Interviewer: The target is the integron cassette protein VCH-CASS1 from Pseudomonadota, possibly one domain of it: MARNLSTDADIDAYIAKVIQEAHHHAQWVAQIIQPLSDEVRNKLNLSPDTVEVYERNGNLARTCWVTLSGNRYVFTYDYGGRKIDLKERTLRGRLIHSFDNNTPTATIAAVVAQL

The starting design is an 86-residue minibinder: DNIFKNMDELFDFSKFNKKEKALLKSLIRRIVRRLSRLGIKTLLEAQKAVDSYVDSQVEATFSDYLQDDVKAVVNDAIYEWFRRNQ

The two are predicted to dock like this:
Amino acid sequence: MARNLSTDADIDAYIAKVIQEAHHHAQWVAQIIQPLSDEVRNKLNLSPDTVEVYERNGNLARTCWVTLSGNRYVFTYDYGGRKIDLKERTLRGRLIHSFDNNTPTATIAAVVAQL
Amino acid sequence: DNIFKNMDELFDFSKFNKKEKALLKSLIRRIVRRLSRLGIKTLLEAQKAVDSYVDSQVEATFSDYLQDDVKAVVNDAIYEWFRRNQ
């Protein structure tokens, strides 16, 4: 099952692992993971907000669910498109934005500000 | 609307072939039926209530390389059940 990351230290460890794995298996998004996560974490209040991840040894974590102020969002790696998709509520939800290494920092900030 | 009538619209089955999709739909139905018999008040309670059942069924039914994708769809299904049963 998905695991709740309940502390900043848990999130730090998860992000570090995802970045390390992305360098091997998802190079086109490896550089965007840190700045994207920094923007999301600037909005995150862990006491009511939540972060759920799948964590599997030796594999890139593909999906992360984040609740921000009661609204659920999904970040998932799209292998075919070589990008991280941000979707509303579920994997089937409305595509909000797709991120890769070419996504400007200002675009990340603008997208996350609207969440 | 009933989750069972709308599965293709609610859940992302794009990573699964026809047989895998049918097995996953069957699993979702069983999970929803289990949850519906319980007096669940929070999403965390729903997740905990089916955690071991989901793990055992996914391990028994799906190839190892699919199991993370299957569990992701199941996580969405638990959320959709919870949202609709508030």

Where do they meet?

Designer: Mainly along the binder's third helix. It meets the target's strand residues Glu52, Trp65 and Arg72, and loops bearing Met1, Tyr54, Leu91 and several arginines. Every structure and binding outcome here comes from computation rather than experiment.

Interviewer: Each mutant builds on the incumbent, the best binder so far. Classify Lys71Val with Tyr79Asp: enhancing, neutral or detrimental?

Designer: Strongly detrimental to predicted affinity. Binder Lys71 originally rests against target Tyr54 and makes a backbone hydrogen bond to it, while binder Tyr79 lies against target Arg72 and Thr90. Shorter side chains may forfeit that packing, but the mutant cannot be placed reliably.

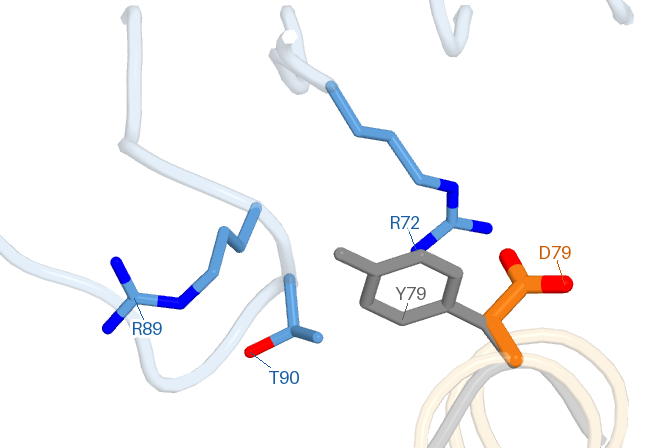
Tyr79Asp overlaid on the earlier pose near target Arg72, Arg89 and Thr90, with the old side chain gray, the new orange and target residues blue. In every panel, a dashed line is a polar contact in that particular model; the discussion ignores those that don't recur across predictions.

Interviewer: Characterise the outcome of Leu44Ile with Tyr65Phe.

Designer: Predicted binding is essentially unchanged, so the incumbent stays. Either side chain at binder position 44 only grazes target Asn4, and neither at binder position 65 holds a target contact.

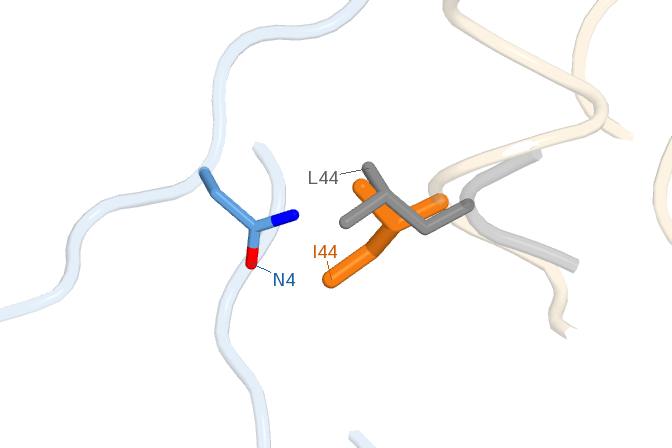
Leu44Ile beside target Asn4.

Interviewer: If I introduce Asp64Trp and Asp76Ser, does binding go down?

Designer: Yes, it is predicted to drop sharply. Binder Asp64 normally pairs with target Arg56. Binder Asp76 pairs with target Arg72, touches Thr90, and hydrogen-bonds to Trp65 and the Leu91 backbone. Losing both carboxylates plausibly undoes these links, though the mutant's pose is uncertain.

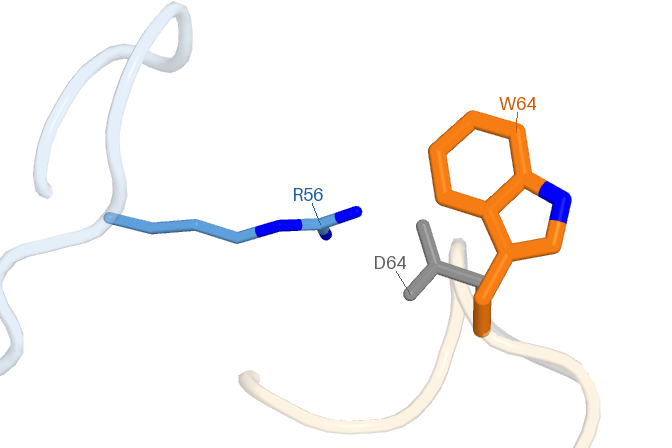
Asp64Trp overlaid on the earlier pose near target Arg56.

Interviewer: Is Asp51Trp with Asp55Tyr worth synthesizing for tighter binding?

Designer: No, it is expected to bind worse. On the binder's second helix, Trp51 lies against target Met1 as the aspartate does, while Tyr55 loses a faint contact with it. These small differences don't explain the decline.

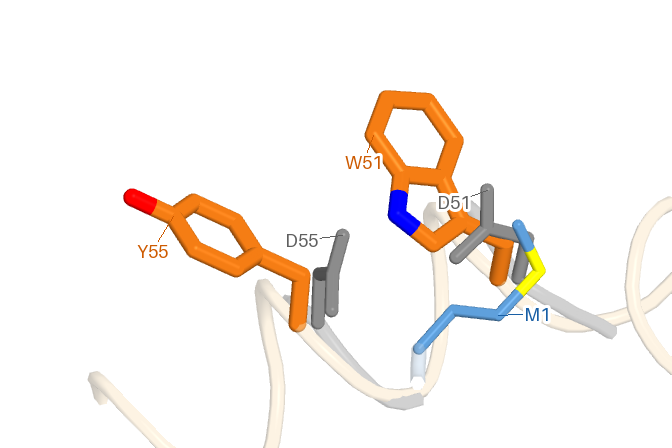
Asp51Trp and Asp55Tyr near target Met1.

Interviewer: How would you classify Tyr65Asp with Val74Ile?

Designer: Enhancing, by prediction, and this becomes the incumbent. Neither third-helix position steadily touches the target before or after. Elsewhere, binder Tyr79 gains packing against target Arg89, and binder Asp68 loses packing against target Arg56. The cause of the gain is unclear.

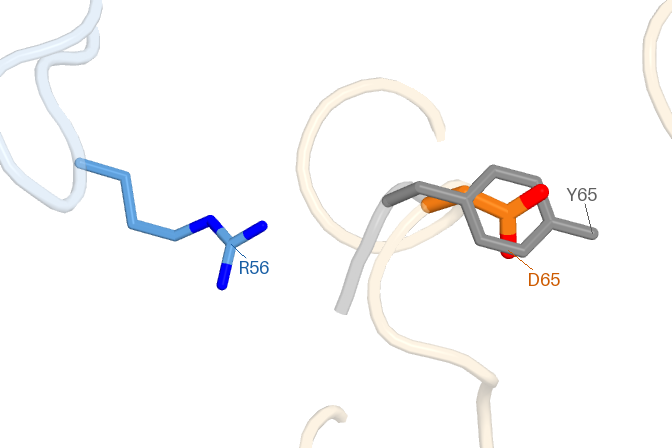
Tyr65Asp with target Arg56.

Interviewer: What is the outcome of Asp8Leu with Asp68Gln?

Designer: Severely impaired binding in the model. In the incumbent, binder loop residue Asp8 makes a backbone hydrogen bond to target Arg92, and binder Asp68 pairs with target Arg56 and touches Ala61. The mutant has no dependable pose. Removing two negative charges may weaken attraction to this arginine-rich surface.

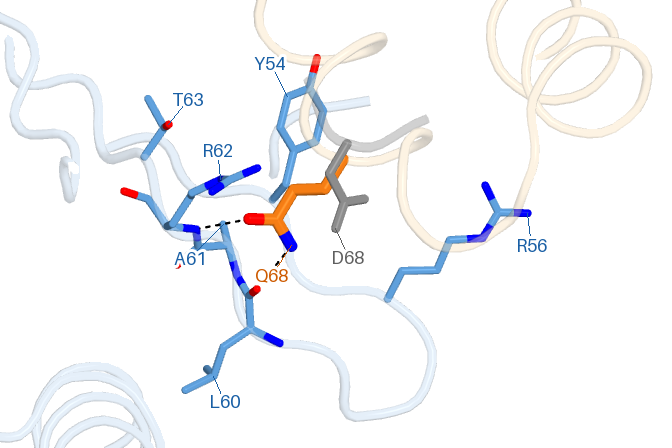
Asp68Gln among target Tyr54, Arg56, Ala61 and Arg62.

Interviewer: Does binding fall with Phe11Trp and Asp69Gln?

Designer: Yes, predicted binding falls steeply. Binder loop position 11 skims target Arg92 with either ring. On the third helix, Asp69 forms a salt bridge with target Arg62, whereas neutral glutamine finds no lasting partner. That loss is the likelier cause, though the mutations aren't separated.

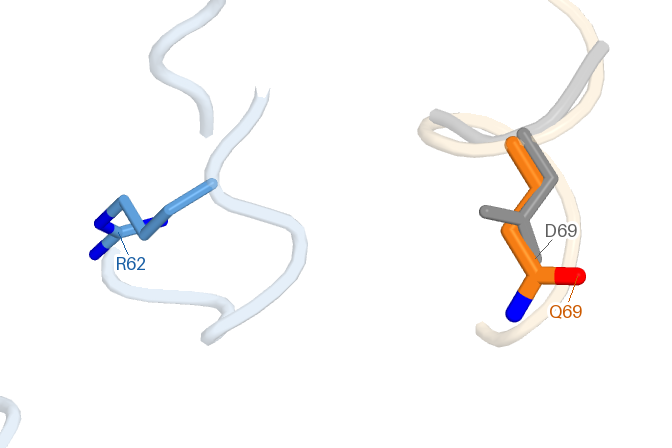
Asp69Gln near target Arg62.

Interviewer: Would Ala72Ile with Asn75Met be worth making?

Designer: No, its computed binding is worse. Binder position 72 extends its packing from target Trp65 to Thr63 and Leu91. Binder Met75 reaches target Met1 and Ala2 but gives up asparagine's hydrogen bond to Glu52 and contact with Tyr54. Added nonpolar bulk apparently fails to repay those losses.

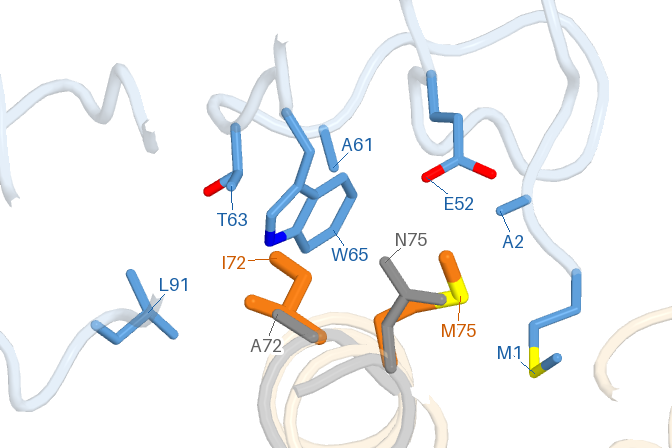
Asn75Met and Ala72Ile among target Met1, Glu52, Thr63, Trp65 and Leu91.

Interviewer: Is Glu9Ala with Asp68Glu enhancing, neutral or detrimental?

Designer: Roughly neutral for predicted affinity, so neither is kept. Binder position 9 only brushes target Arg92 either way. The longer Glu68 trades the target Arg56 salt bridge and Ala61 contact for packing on Tyr54 and Arg62, plus a hydrogen bond to the Arg62 backbone. Gains and losses may cancel.

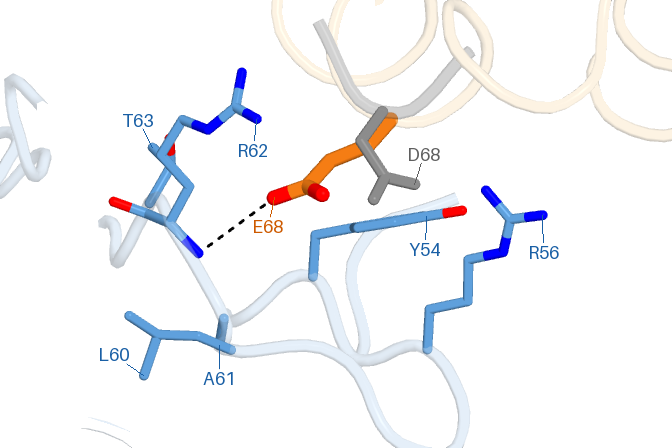
Asp68Glu among target Tyr54, Arg56, Ala61 and Arg62.

Interviewer: Characterise Asp65Tyr with Lys71Phe.

Designer: Improved predicted binding, making a new incumbent. Binder position 65 returns to tyrosine, still without a stable contact. Binder Phe71 loses the backbone hydrogen bond to target Tyr54 but now lies against both Tyr54 and Met1. A ring spanning the two plausibly helps, although its effect isn't isolated.

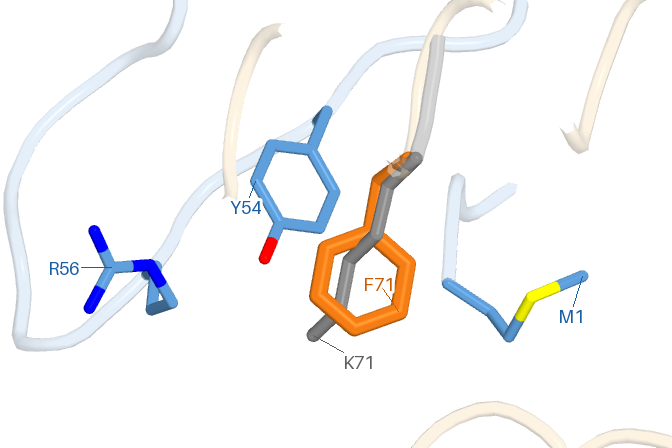
Lys71Phe beside target Met1, Tyr54 and Arg56.

Interviewer: If I add Leu10Phe and Ala72Glu, does binding drop?

Designer: Yes, modelled binding drops. Binder position 10 stays at the fringe of target Thr90 and Arg92. Binder Glu72 keeps alanine's contact with target Trp65, adding a salt bridge to Arg62 and a hydrogen bond to Thr63. Those additions don't explain a decline; crowding or the cost of burying a charge might.

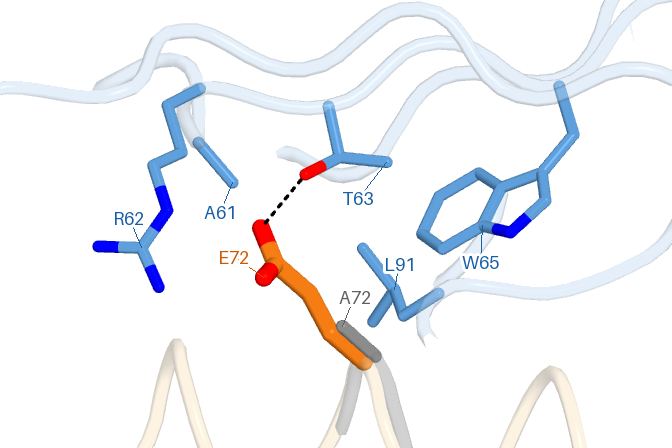
Ala72Glu near target Arg62, Thr63 and Trp65.

Interviewer: Should I synthesize Asp64Asn with Arg83Tyr for a tighter binder?

Designer: Probably not; predicted binding looks unchanged, and the incumbent stands. Binder Asn64 replaces the salt bridge to target Arg56 with a hydrogen bond. Binder Tyr83 replaces a like-charge approach to target Arg89 with packing. Relieved repulsion could offset weaker attraction.

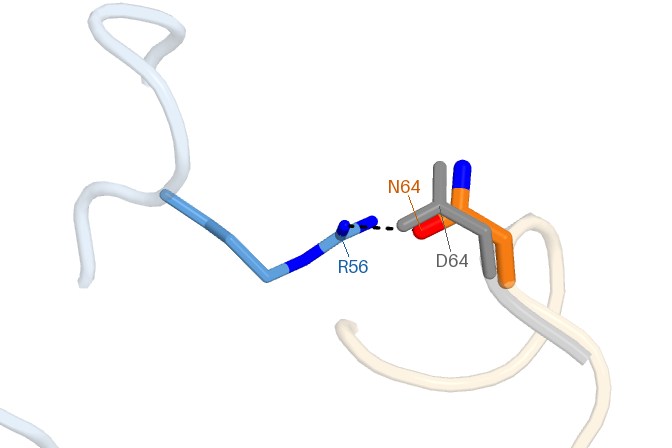
Asp64Asn beside target Arg56.

Interviewer: Classify the effect of Leu10Ser with Phe71His.

Designer: Enhancing for computed affinity, and both carry forward. Binder position 10 remains peripheral. Binder His71 keeps the ring's packing on target Met1 and Tyr54, and adds hydrogen bonds to Tyr54 and the Met1 backbone. Its ring nitrogens probably suit this partly polar spot, though serine may contribute. Target Arg56 also gains a salt bridge with binder Glu59 while losing one with Asp68.

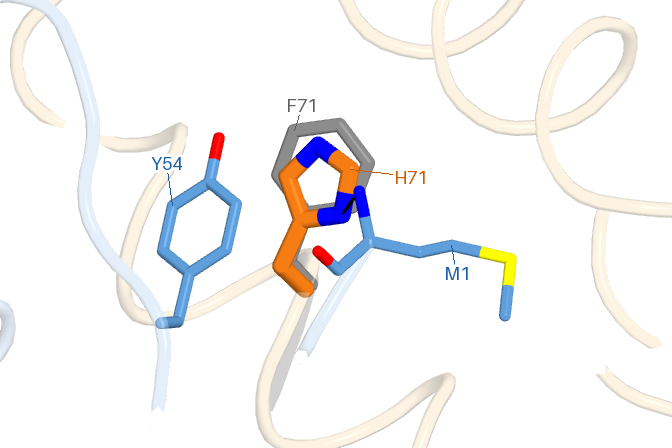
Phe71His beside target Met1 and Tyr54.

Interviewer: How does Asp8Glu with Phe11Tyr fare?

Designer: Predicted binding is greatly impaired. Binder Glu8 loses the backbone hydrogen bond to target Arg92. Binder Tyr11, where phenylalanine only skims Arg92, hydrogen-bonds to target Arg62 and touches Leu91, which loses its contact with binder Asp12. Since charge is conserved, I suspect the binder loop's geometry matters.

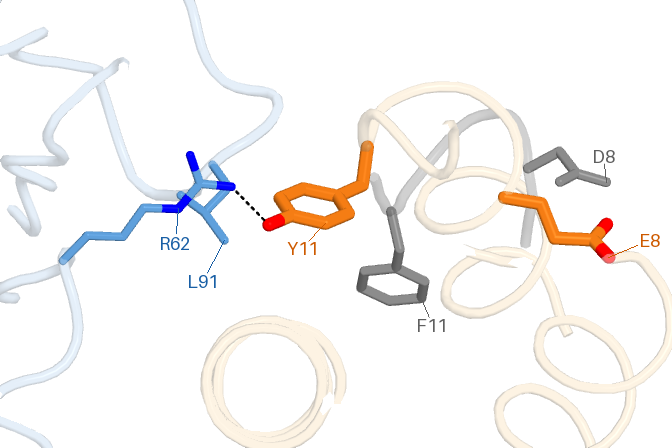
Phe11Tyr and Asp8Glu with target Arg62 and Leu91, the old binder overlaid on the new pose.

Interviewer: Do Gln47Arg and His71Tyr lower binding?

Designer: Yes, the predicted loss is large. On the binder's second helix, Arg47 turns a hydrogen bond with target Glu52 into a salt bridge, but brings positive charge near target Arg72. Binder Tyr71 retains histidine's packing without its hydrogen bonds. Either the repulsion or the missing bonds could be responsible.

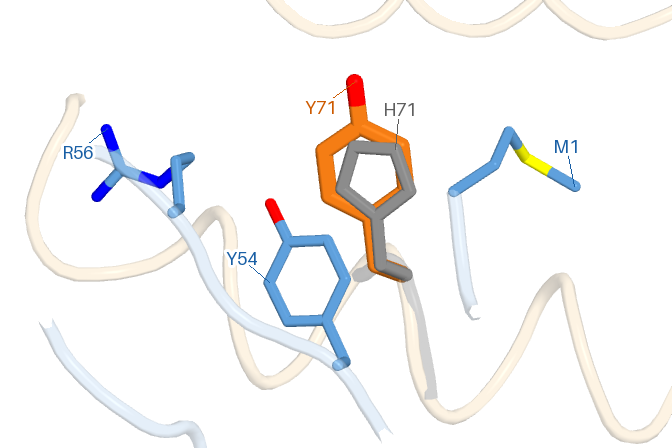
His71Tyr near target Met1, Tyr54 and Arg56.

Interviewer: Is Asp55Arg with Asp76Phe worth synthesizing?

Designer: No, it is expected to bind far worse. The incumbent's Asp55 hydrogen-bonds to the target Met1 backbone, and its Asp76 links target Trp65, Arg72 and Leu91. Phenylalanine cannot supply those polar bonds, and arginine reverses a charge, but without a trustworthy pose that explanation remains an inference.

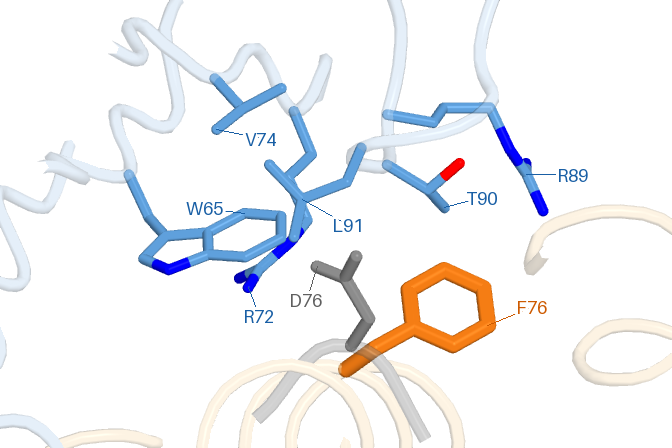
Asp76Phe among target Trp65, Arg72, Thr90 and Leu91.

Interviewer: Which design comes out best overall?

Designer: The one carrying Leu10Ser, Lys71His and Val74Ile, predicted to bind far better than the start, with a confidently modelled interface: DNIFKNMDESFDFSKFNKKEKALLKSLIRRIVRRLSRLGIKTLLEAQKAVDSYVDSQVEATFSDYLQDDVHAVINDAIYEWFRRNQ

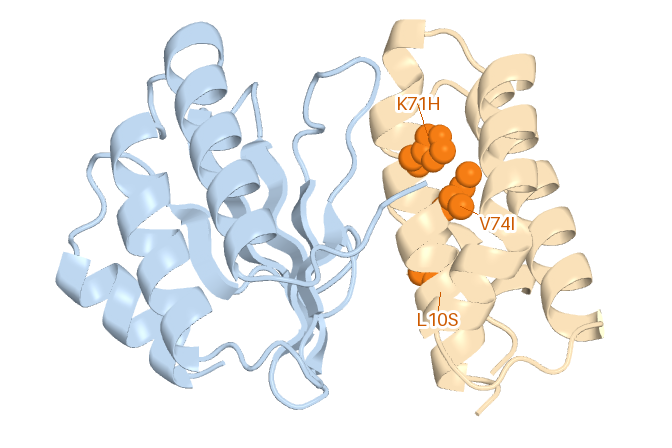
The final complex, with the target pale blue, the binder pale orange and side chains that differ from the start as orange spheres.

Interviewer: So what does this target want from a binder?

Designer: The predictions favor an acidic third helix facing the target's arginines, especially binder Asp69 at target Arg62 and binder Asp76 at target Arg72. They favor a compact, hydrogen-bonding histidine at binder position 71, against target Met1 and Tyr54. They also favor keeping the binder's small Ala72 against target Trp65, its Gln47 and Asn75 amides at target Glu52, and its loop Asp8 beside target Arg92.

Binder positions 64 and 68 appear to tolerate asparagine and glutamate, respectively. The predictions discourage stripping out the key acids, enlarging positions 72 and 75, disturbing the loop around positions 8 and 11, or placing positive charge near target Arg72. Because the mutations come in pairs, each preference for a single position is an inference.